# Shaping a minibinder against ferrous iron transport protein A

The target is ferrous iron transport protein A from Fervidicoccus, possibly a single domain of it: MKKLSEVAEGELVNVIEINGGDGLKQKLFRLGIMPGTEIKVIRNSIGPIIAEVRGVQIAIGRGMASKIIVIEKESFKKGMGDSKDYLSR

The starting binder is a helical minibinder of 86 residues: SERQRVLDEILSVLRRRAAEAEGALRRALRFMIRWIEGAGRIPSLSPQAIRNLFQILHEGAREALIEAGASPETIAELDAVADELQ

The predicted pose of the binder on its target:
């Protein structure tokens, strides 16, 4: 589990928690970001993070992104192994 | 604490169901156990964040089992775990 600001480009994540007050939560909610939301990190270098949320690319400031706790879907899928392996065992 | 009660609640159900399960279902439940145990070692995660993590893990496991061609009965067993925790 990590902050959205720490997610590598190209990764898919799900939001676990927003670590901030109601004002921050409302701002993120208006952008479509709440616990459970899937986010694809498009760019994460200098400046705002460019993320895809529900098919729309948005810019998320690094301060806000550092308060969004996520789980990476690739790490989650790797931990469960290849999908077909579950059936063969 | 509420946090510890949530952890204990989720883990007791997952562990019991994993002990009864075989194959892909057991592996999926054990995977979920590892993540919830990991969350328990992060003191800053709220009780609600742990419940949110469980929901995310359940949906991910469900998707993985469906993709692997798991039977409807296996999917129903996984879903029953989530229903038990509601």
């Amino acid at each position: 589990m990590k902050k959205l600001s720490e997610v590598a480009e190209g990764e898919l994540v799900n939001v676990i928690e927003i670590n901030g007050g109601d004002g921050l939560k409302q701002k993120l909610f208006r952008l479509g970001i709440m616990p459970g939301t899937e986010i694809k990190v498009i760019r994460n270098s200098i400046g705002p993070i460019i993320a895809e949320v529900r098919g729309v690319q948005i810019a998320i400031g690094r301060g806000m992104a550092s308060k969004i706790i996520v789980i990476e879907k690739e790490s989650f899928k790797k931990g469960m192994g290849d999908s077909k392996d579950y059936l063969s065992r | 604490s509420e946090r510890q009660r949530v952890l204990d609640e989720i883990l007791s159900v997952l562990r019991r169901r994993a002990a009864e399960a075989e194959g892909a279902l057991r592996r999926a439940l054990r995977f979920m156990i590892r993540w919830i145990e990991g969350a328990g070692r992060i003191p800053s995660l709220s009780p609600q964040a742990i419940r949110n993590l469980f929901q995310i893990l359940h949906e991910g496991a469900r998707e993985a089992l469906i993709e692997a061609g798991a039977s409807p009965e296996t999917i129903a067993e996984l879903d029953a775990v989530a229903d038990e925790l509601q």

The site spans a target helix carrying Lys73, Ser75, Phe76, Lys77, Gly79 and Met80, a neighbouring surface built from strand residues Asn14 to Glu17, Gly36, Ile69 and Ile71, and loop residues Met1 and Pro35. Every structure and outcome here is a computed prediction, unverified by experiment. The starting binder, which cannot be placed reliably on the target, is our first running best.

## 1. p.Asn52Phe

The p.Asn52Phe variant is one to drop, as it is predicted to bind worse than the start. It trades a polar amide on the binder's third helix for an aromatic ring. Neither version docks convincingly, so there are no dependable contacts to explain the difference.

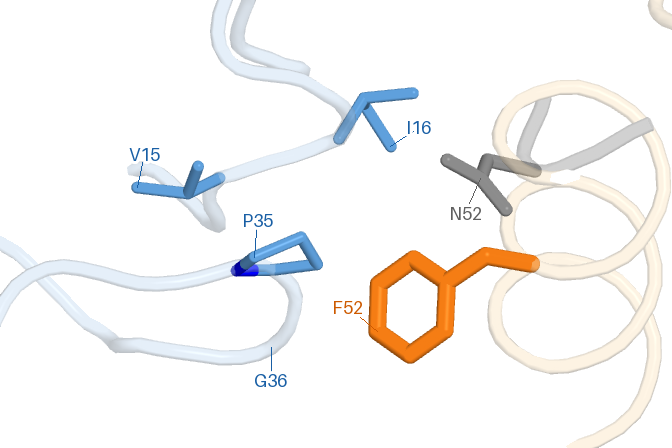
The p.Asn52Phe swap near target Val15, Ile16, Pro35 and Gly36, with the old side chain gray, the new one orange and target residues blue. Only one of the repeated predictions is pictured each time, with dashes for its possible hydrogen bonds; the text follows the consensus of the predictions, so the two can differ.

## 2. p.Phe31Ala

In the model, p.Phe31Ala appears to boost binding greatly. The binder now settles into a defined position, with Ala31 on its second helix resting against target Phe76 and Met80. A methyl group probably lets the two helices approach more closely than the ring allows. This design becomes the running best.

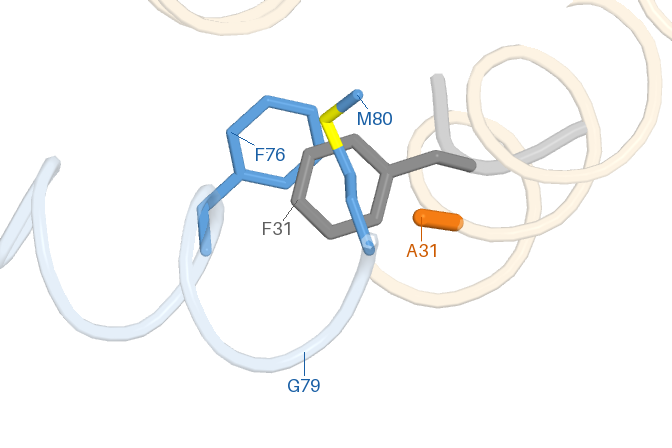
Position 31 in p.Phe31Ala, beside target Phe76, Gly79 and Met80.

## 3. p.Trp35Asn

The p.Trp35Asn swap seems to diminish predicted affinity. Trp35, on the binder's second helix, lies against target Ile71, Ser75 and Phe76, whereas asparagine only grazes Met1, Ile71 and Phe76. Binder Ile56 and Leu57 also lose Ile71. A new hydrogen bond from binder Arg34 to the target's Gly79 backbone apparently cannot make up for leaving this greasy patch poorly covered. Trp35 stays.

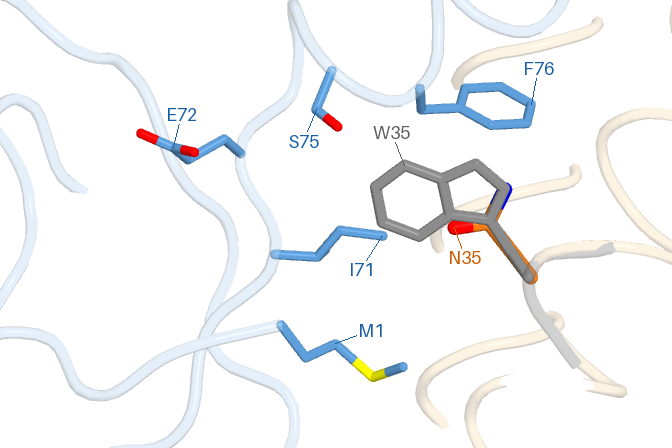
The p.Trp35Asn swap among target Met1, Ile71, Glu72, Ser75 and Phe76.

## 4. p.Ala49Leu

Should p.Ala49Leu be adopted, the target is expected to be held far more weakly. Ala49, early in the binder's third helix, sits against target Glu17; with leucine there, the binder has no reliable placement. I suspect there is too little room beside that strand for a branched side chain, so alanine remains.

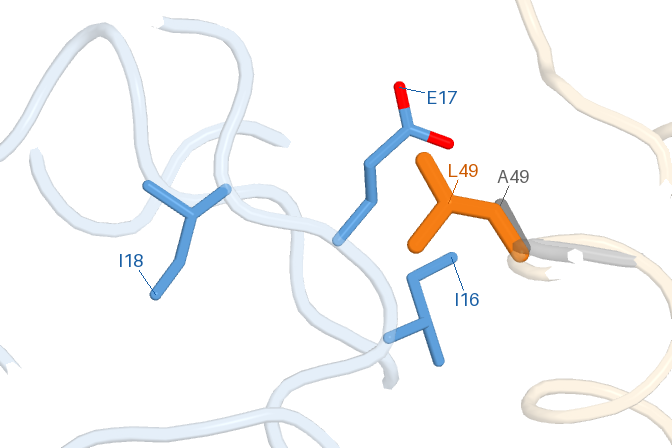
The p.Ala49Leu variant overlaid on the earlier design's pose, near target Ile16, Glu17 and Ile18.

## 5. p.Ile56Tyr

The p.Ile56Tyr variant is a drop, with far worse predicted binding. From the binder's third helix, Ile56 fits against target Asn14, Ile71 and Lys73. Tyrosine leaves the docking uncertain, perhaps because its long, rigid ring cannot use a space suited to a compact aliphatic group.

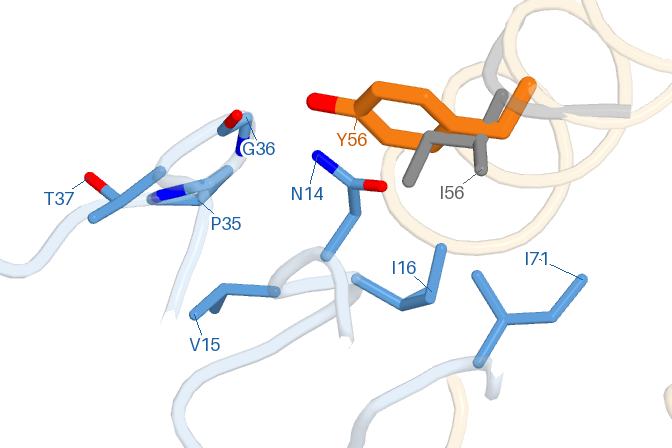
The p.Ile56Tyr swap with target Asn14, Val15, Ile16, Pro35, Gly36, Thr37 and Ile71.

## 6. p.Glu67Asp

Per the calculations, p.Glu67Asp appears to compromise binding. Glu67, late in the binder's third helix, forms a salt bridge with target Lys77. Aspartate has the same charge but is one methylene shorter, and only brushes the lysine. Reach seems to matter here, and glutamate stays.

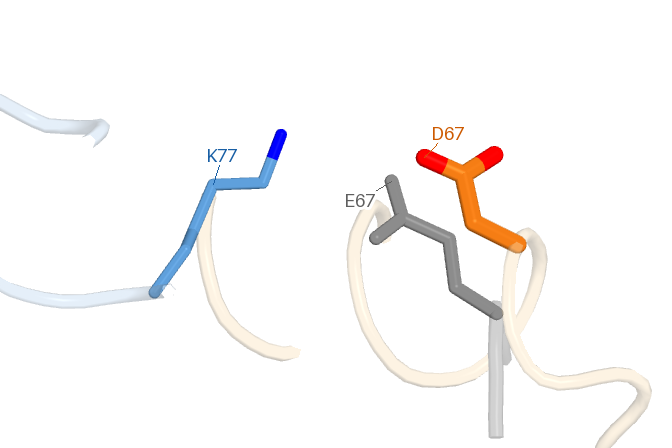
The p.Glu67Asp swap opposite target Lys77.

## 7. p.Leu45Phe

The p.Leu45Phe swap seems to lower the modelled affinity. Leu45, in the loop before the binder's third helix, skims target Ile16, Glu17 and Ile69. Phenylalanine makes fuller contact with Met1, Ile16 and Ile69, but binder Ser46 loses its backbone hydrogen bond to target Glu17, and binder Ile56 shifts from Lys73 toward Ile16. The ring may buy its extra packing by displacing the loop. We keep leucine.

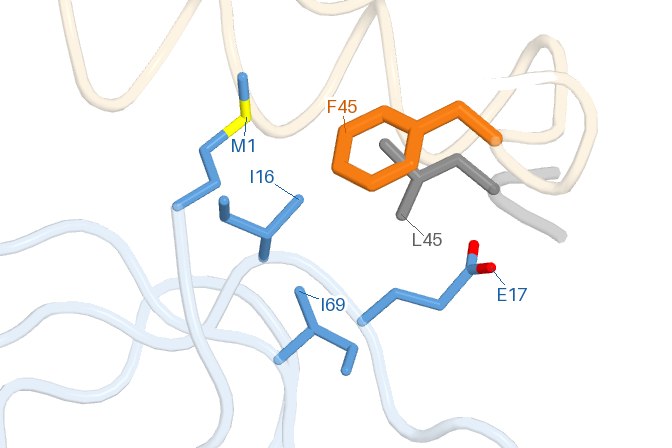
The p.Leu45Phe swap near target Met1, Ile16, Glu17 and Ile69.

## 8. p.Gly38Lys

With p.Gly38Lys adopted, the target is predicted to be held far more tightly. The contacts do not explain this: glycine and lysine both make only glancing contact with target Met1, and binder Leu53 loses its contact there. Since position 38 lies in the binder's second helix, replacing flexible glycine may steady that helix. Lys38 joins Ala31 in the new running best.

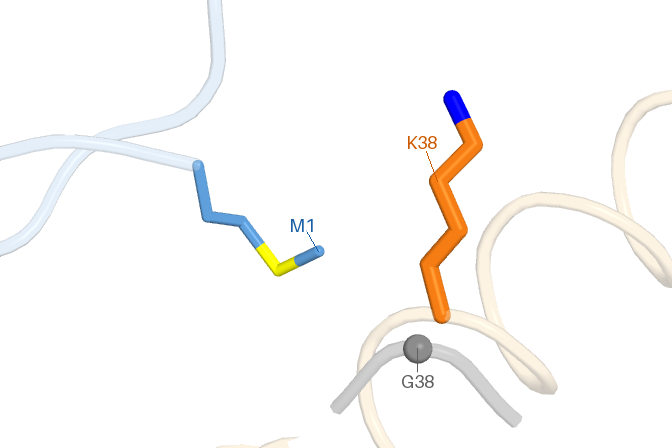
The p.Gly38Lys swap next to target Met1.

## 9. p.Leu57Val

The p.Leu57Val variant is another drop, expected to bind far worse. Leu57, in the middle of the binder's third helix, presses on target Phe76, and with valine the complex is no longer well defined. Valine is shorter and, being beta-branched, less comfortable in a helix; either could undermine this contact.

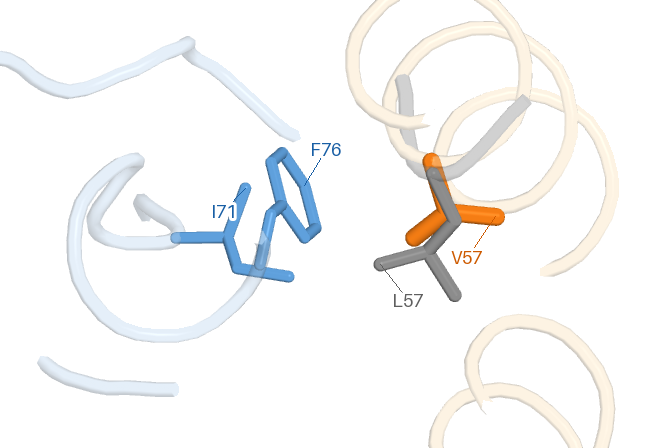
The p.Leu57Val swap facing target Ile71 and Phe76.

## 10. p.Gly60Ser

By prediction, p.Gly60Ser appears to compromise binding severely. Gly60, on the binder's third helix, lies just within reach of target Lys73, Phe76 and Lys77. Serine meets Phe76, while the salt bridge from binder Glu67 to Lys77 disappears. A hydroxyl against an aromatic face is plausibly a poor match, since it gives up water without an obvious partner. The swap is set aside.

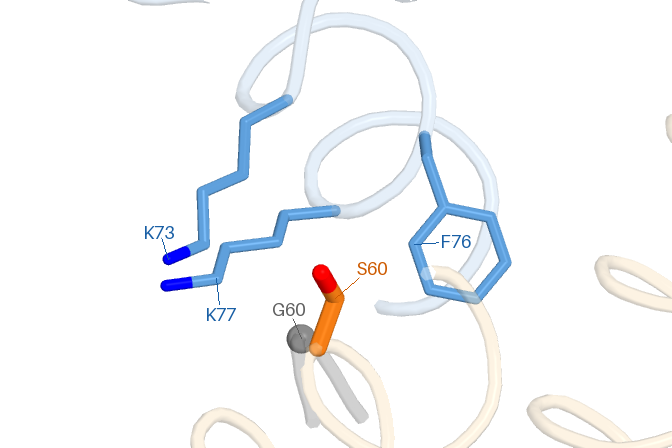
The p.Gly60Ser swap with target Lys73, Phe76 and Lys77.

## 11. p.Lys38Arg

The p.Lys38Arg swap seems to leave predicted affinity about intact. Arginine, like lysine, only grazes target Met1, which gains contact with binder Trp35 and Leu53 and loses Ala39. Both side chains are positive and favor helices, which may make them interchangeable here. The running best keeps Lys38.

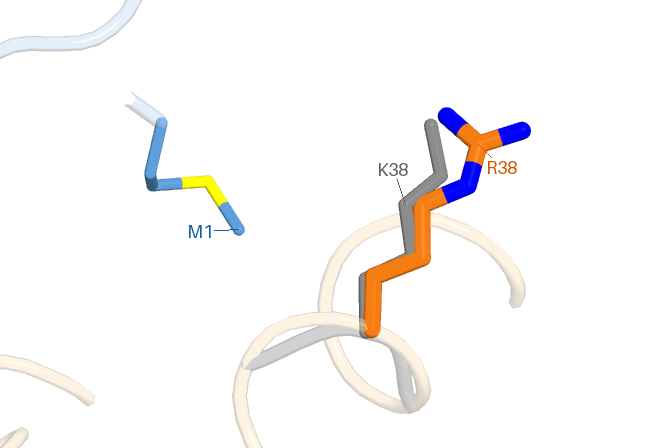
The p.Lys38Arg swap beside target Met1.

## 12. p.Trp35Met

Should p.Trp35Met be adopted, the target is expected to be held about equally tightly. Methionine gives up target Ser75 but still covers Ile71 and Phe76, and a few contacts along the binder's third helix lapse. Taken with the asparagine result, this suggests position 35 needs hydrophobic reach more than an aromatic ring. With nothing gained, Trp35 stays.

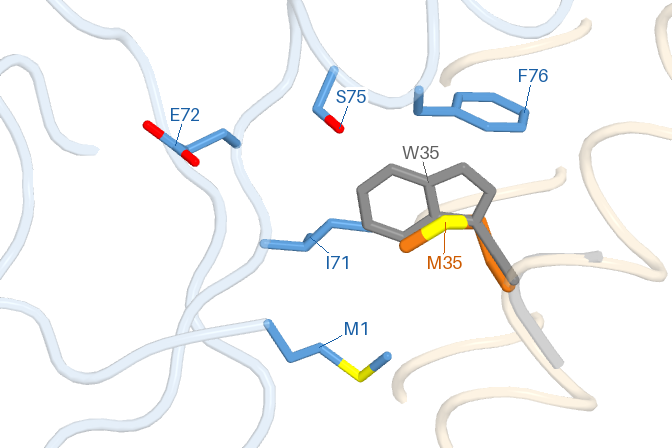
The p.Trp35Met swap among target Met1, Ile71, Glu72, Ser75 and Phe76.

## 13. p.Arg26Glu

The p.Arg26Glu variant brings no real gain or loss in predicted binding. Neither residue at this position on the binder's second helix keeps a lasting contact with the target, which is probably why a full charge reversal is tolerated. Arg26 is retained.

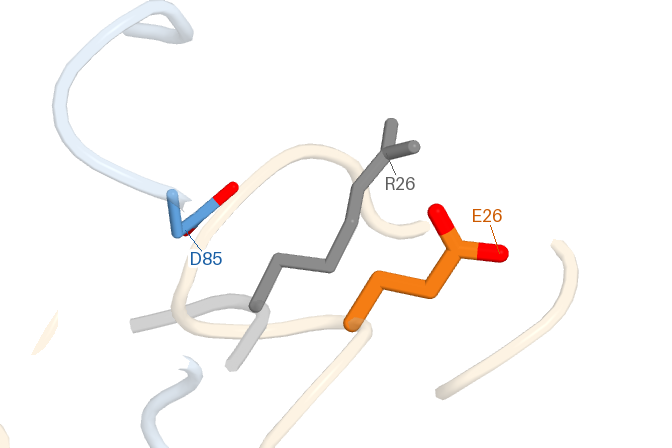
The p.Arg26Glu swap, with target Asp85 drawn.

## 14. p.Ala31Phe

In the model, p.Ala31Phe appears to weaken binding greatly. The restored ring touches target Gly79 as well as Phe76 and Met80, but binder Met32 loses Phe76, Trp35 loses Ser75 and Leu53 loses Ile16. Although new contacts appear at target Met1 and Tyr86, the ring seems to wedge the helices apart. This agrees with design 2, and Ala31 stays.

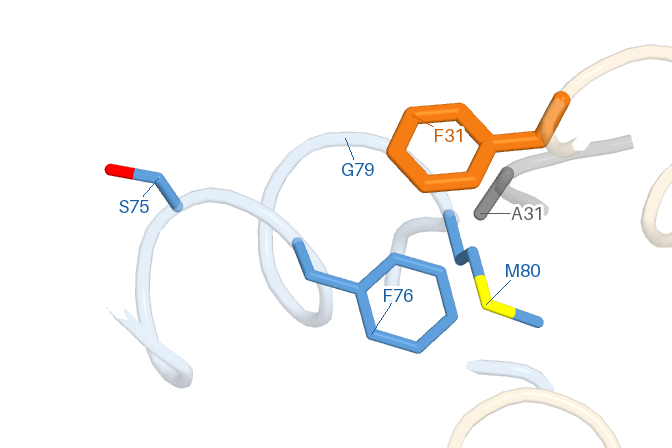
The p.Ala31Phe swap against target Ser75, Phe76, Gly79 and Met80.

## 15. p.Gly60Ile

The p.Gly60Ile swap seems to enhance predicted affinity. Isoleucine makes solid contact with target Lys73, Phe76 and Lys77, which glycine only skirts. Binder Glu63 loses a salt bridge to Lys77, and Asn52 and Ile56 each shed a packing contact. Unlike serine, isoleucine offers a nonpolar surface to the ring and the lysines' hydrocarbon stems, which likely outweighs those losses. This design is the new running best.

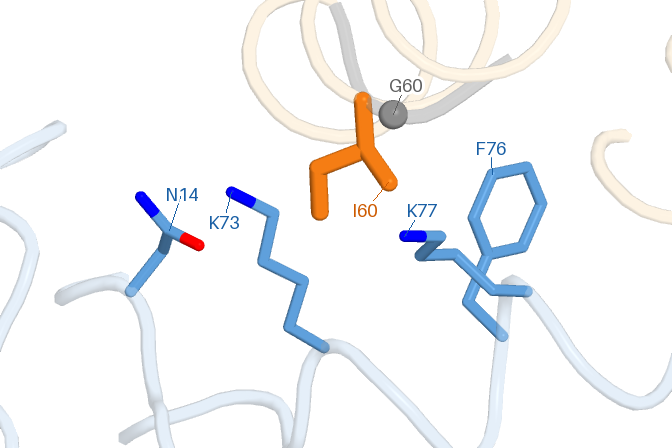
The p.Gly60Ile swap with target Asn14, Lys73, Phe76 and Lys77.

## 16. p.Ala61Leu

Were p.Ala61Leu adopted, the target would be held far more weakly, according to the model. Leucine meets target Phe76 and Met80 just as alanine does, but Ala64 and Leu65, farther along the binder's third helix, both lose Met80. The extra bulk probably props that end of the helix away, so Ala61 is kept.

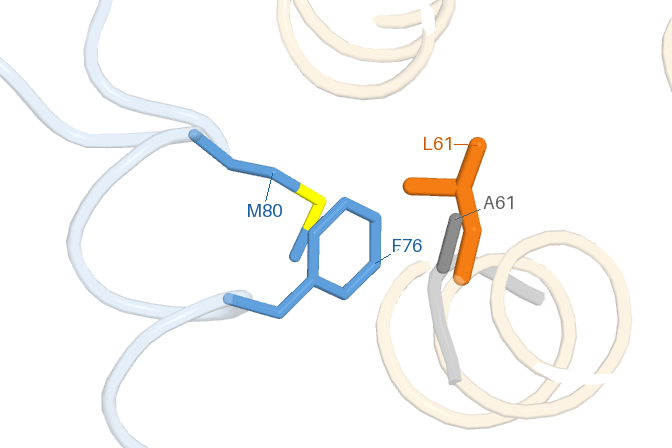
The p.Ala61Leu swap facing target Phe76 and Met80.

## What this target wants from a binder

The best design overall is design 15, carrying p.Phe31Ala/p.Gly38Lys/p.Gly60Ile: SERQRVLDEILSVLRRRAAEAEGALRRALRAMIRWIEKAGRIPSLSPQAIRNLFQILHEIAREALIEAGASPETIAELDAVADELQ

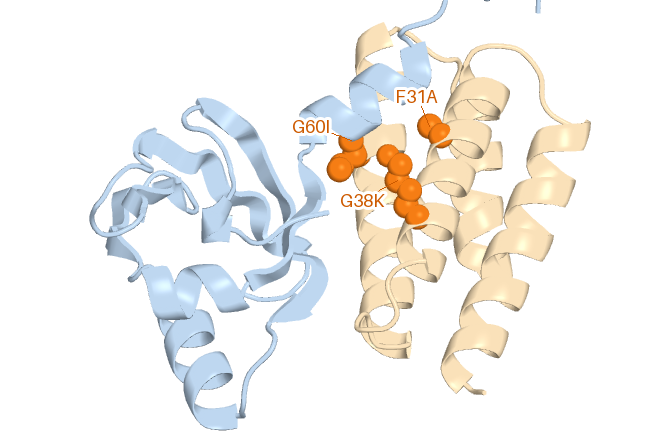
The final complex, with the target pale blue, the binder pale orange and side chains that differ from the start as orange spheres.

This design has a confidently modelled interface and is predicted to bind far better than the start. The predictions favor a close hydrophobic fit around target Phe76 and Met80. Binder positions 31 and 61 do best with alanine, while Leu57 and Ile60 supply aliphatic bulk, supported by Met32, Ala64 and Leu65. Position 35 wants a long hydrophobic side chain, tryptophan or methionine, across target Ile71 and Phe76.

Along the target's strands, the predictions favor a small residue at binder position 49, isoleucine at 56 and leucine in the loop at 45. Lysine or arginine suits position 38, perhaps through helix stability.

Polar contacts finish the modelled interface. Binder Glu67 reaches target Lys77 and Glu63 pairs with Lys73, while binder Arg34, Ser46 and Asn52 hydrogen-bond to the Gly79 backbone, Glu17 and the Ile16 backbone, respectively.

The predictions argue against bulk at binder positions 31, 49 and 61, aromatic rings at 45 and 56, small polar groups at 35 and 60, and shorter side chains at 57 and 67. A larger residue appears to help when it fills an open space without pushing its neighbours off the target.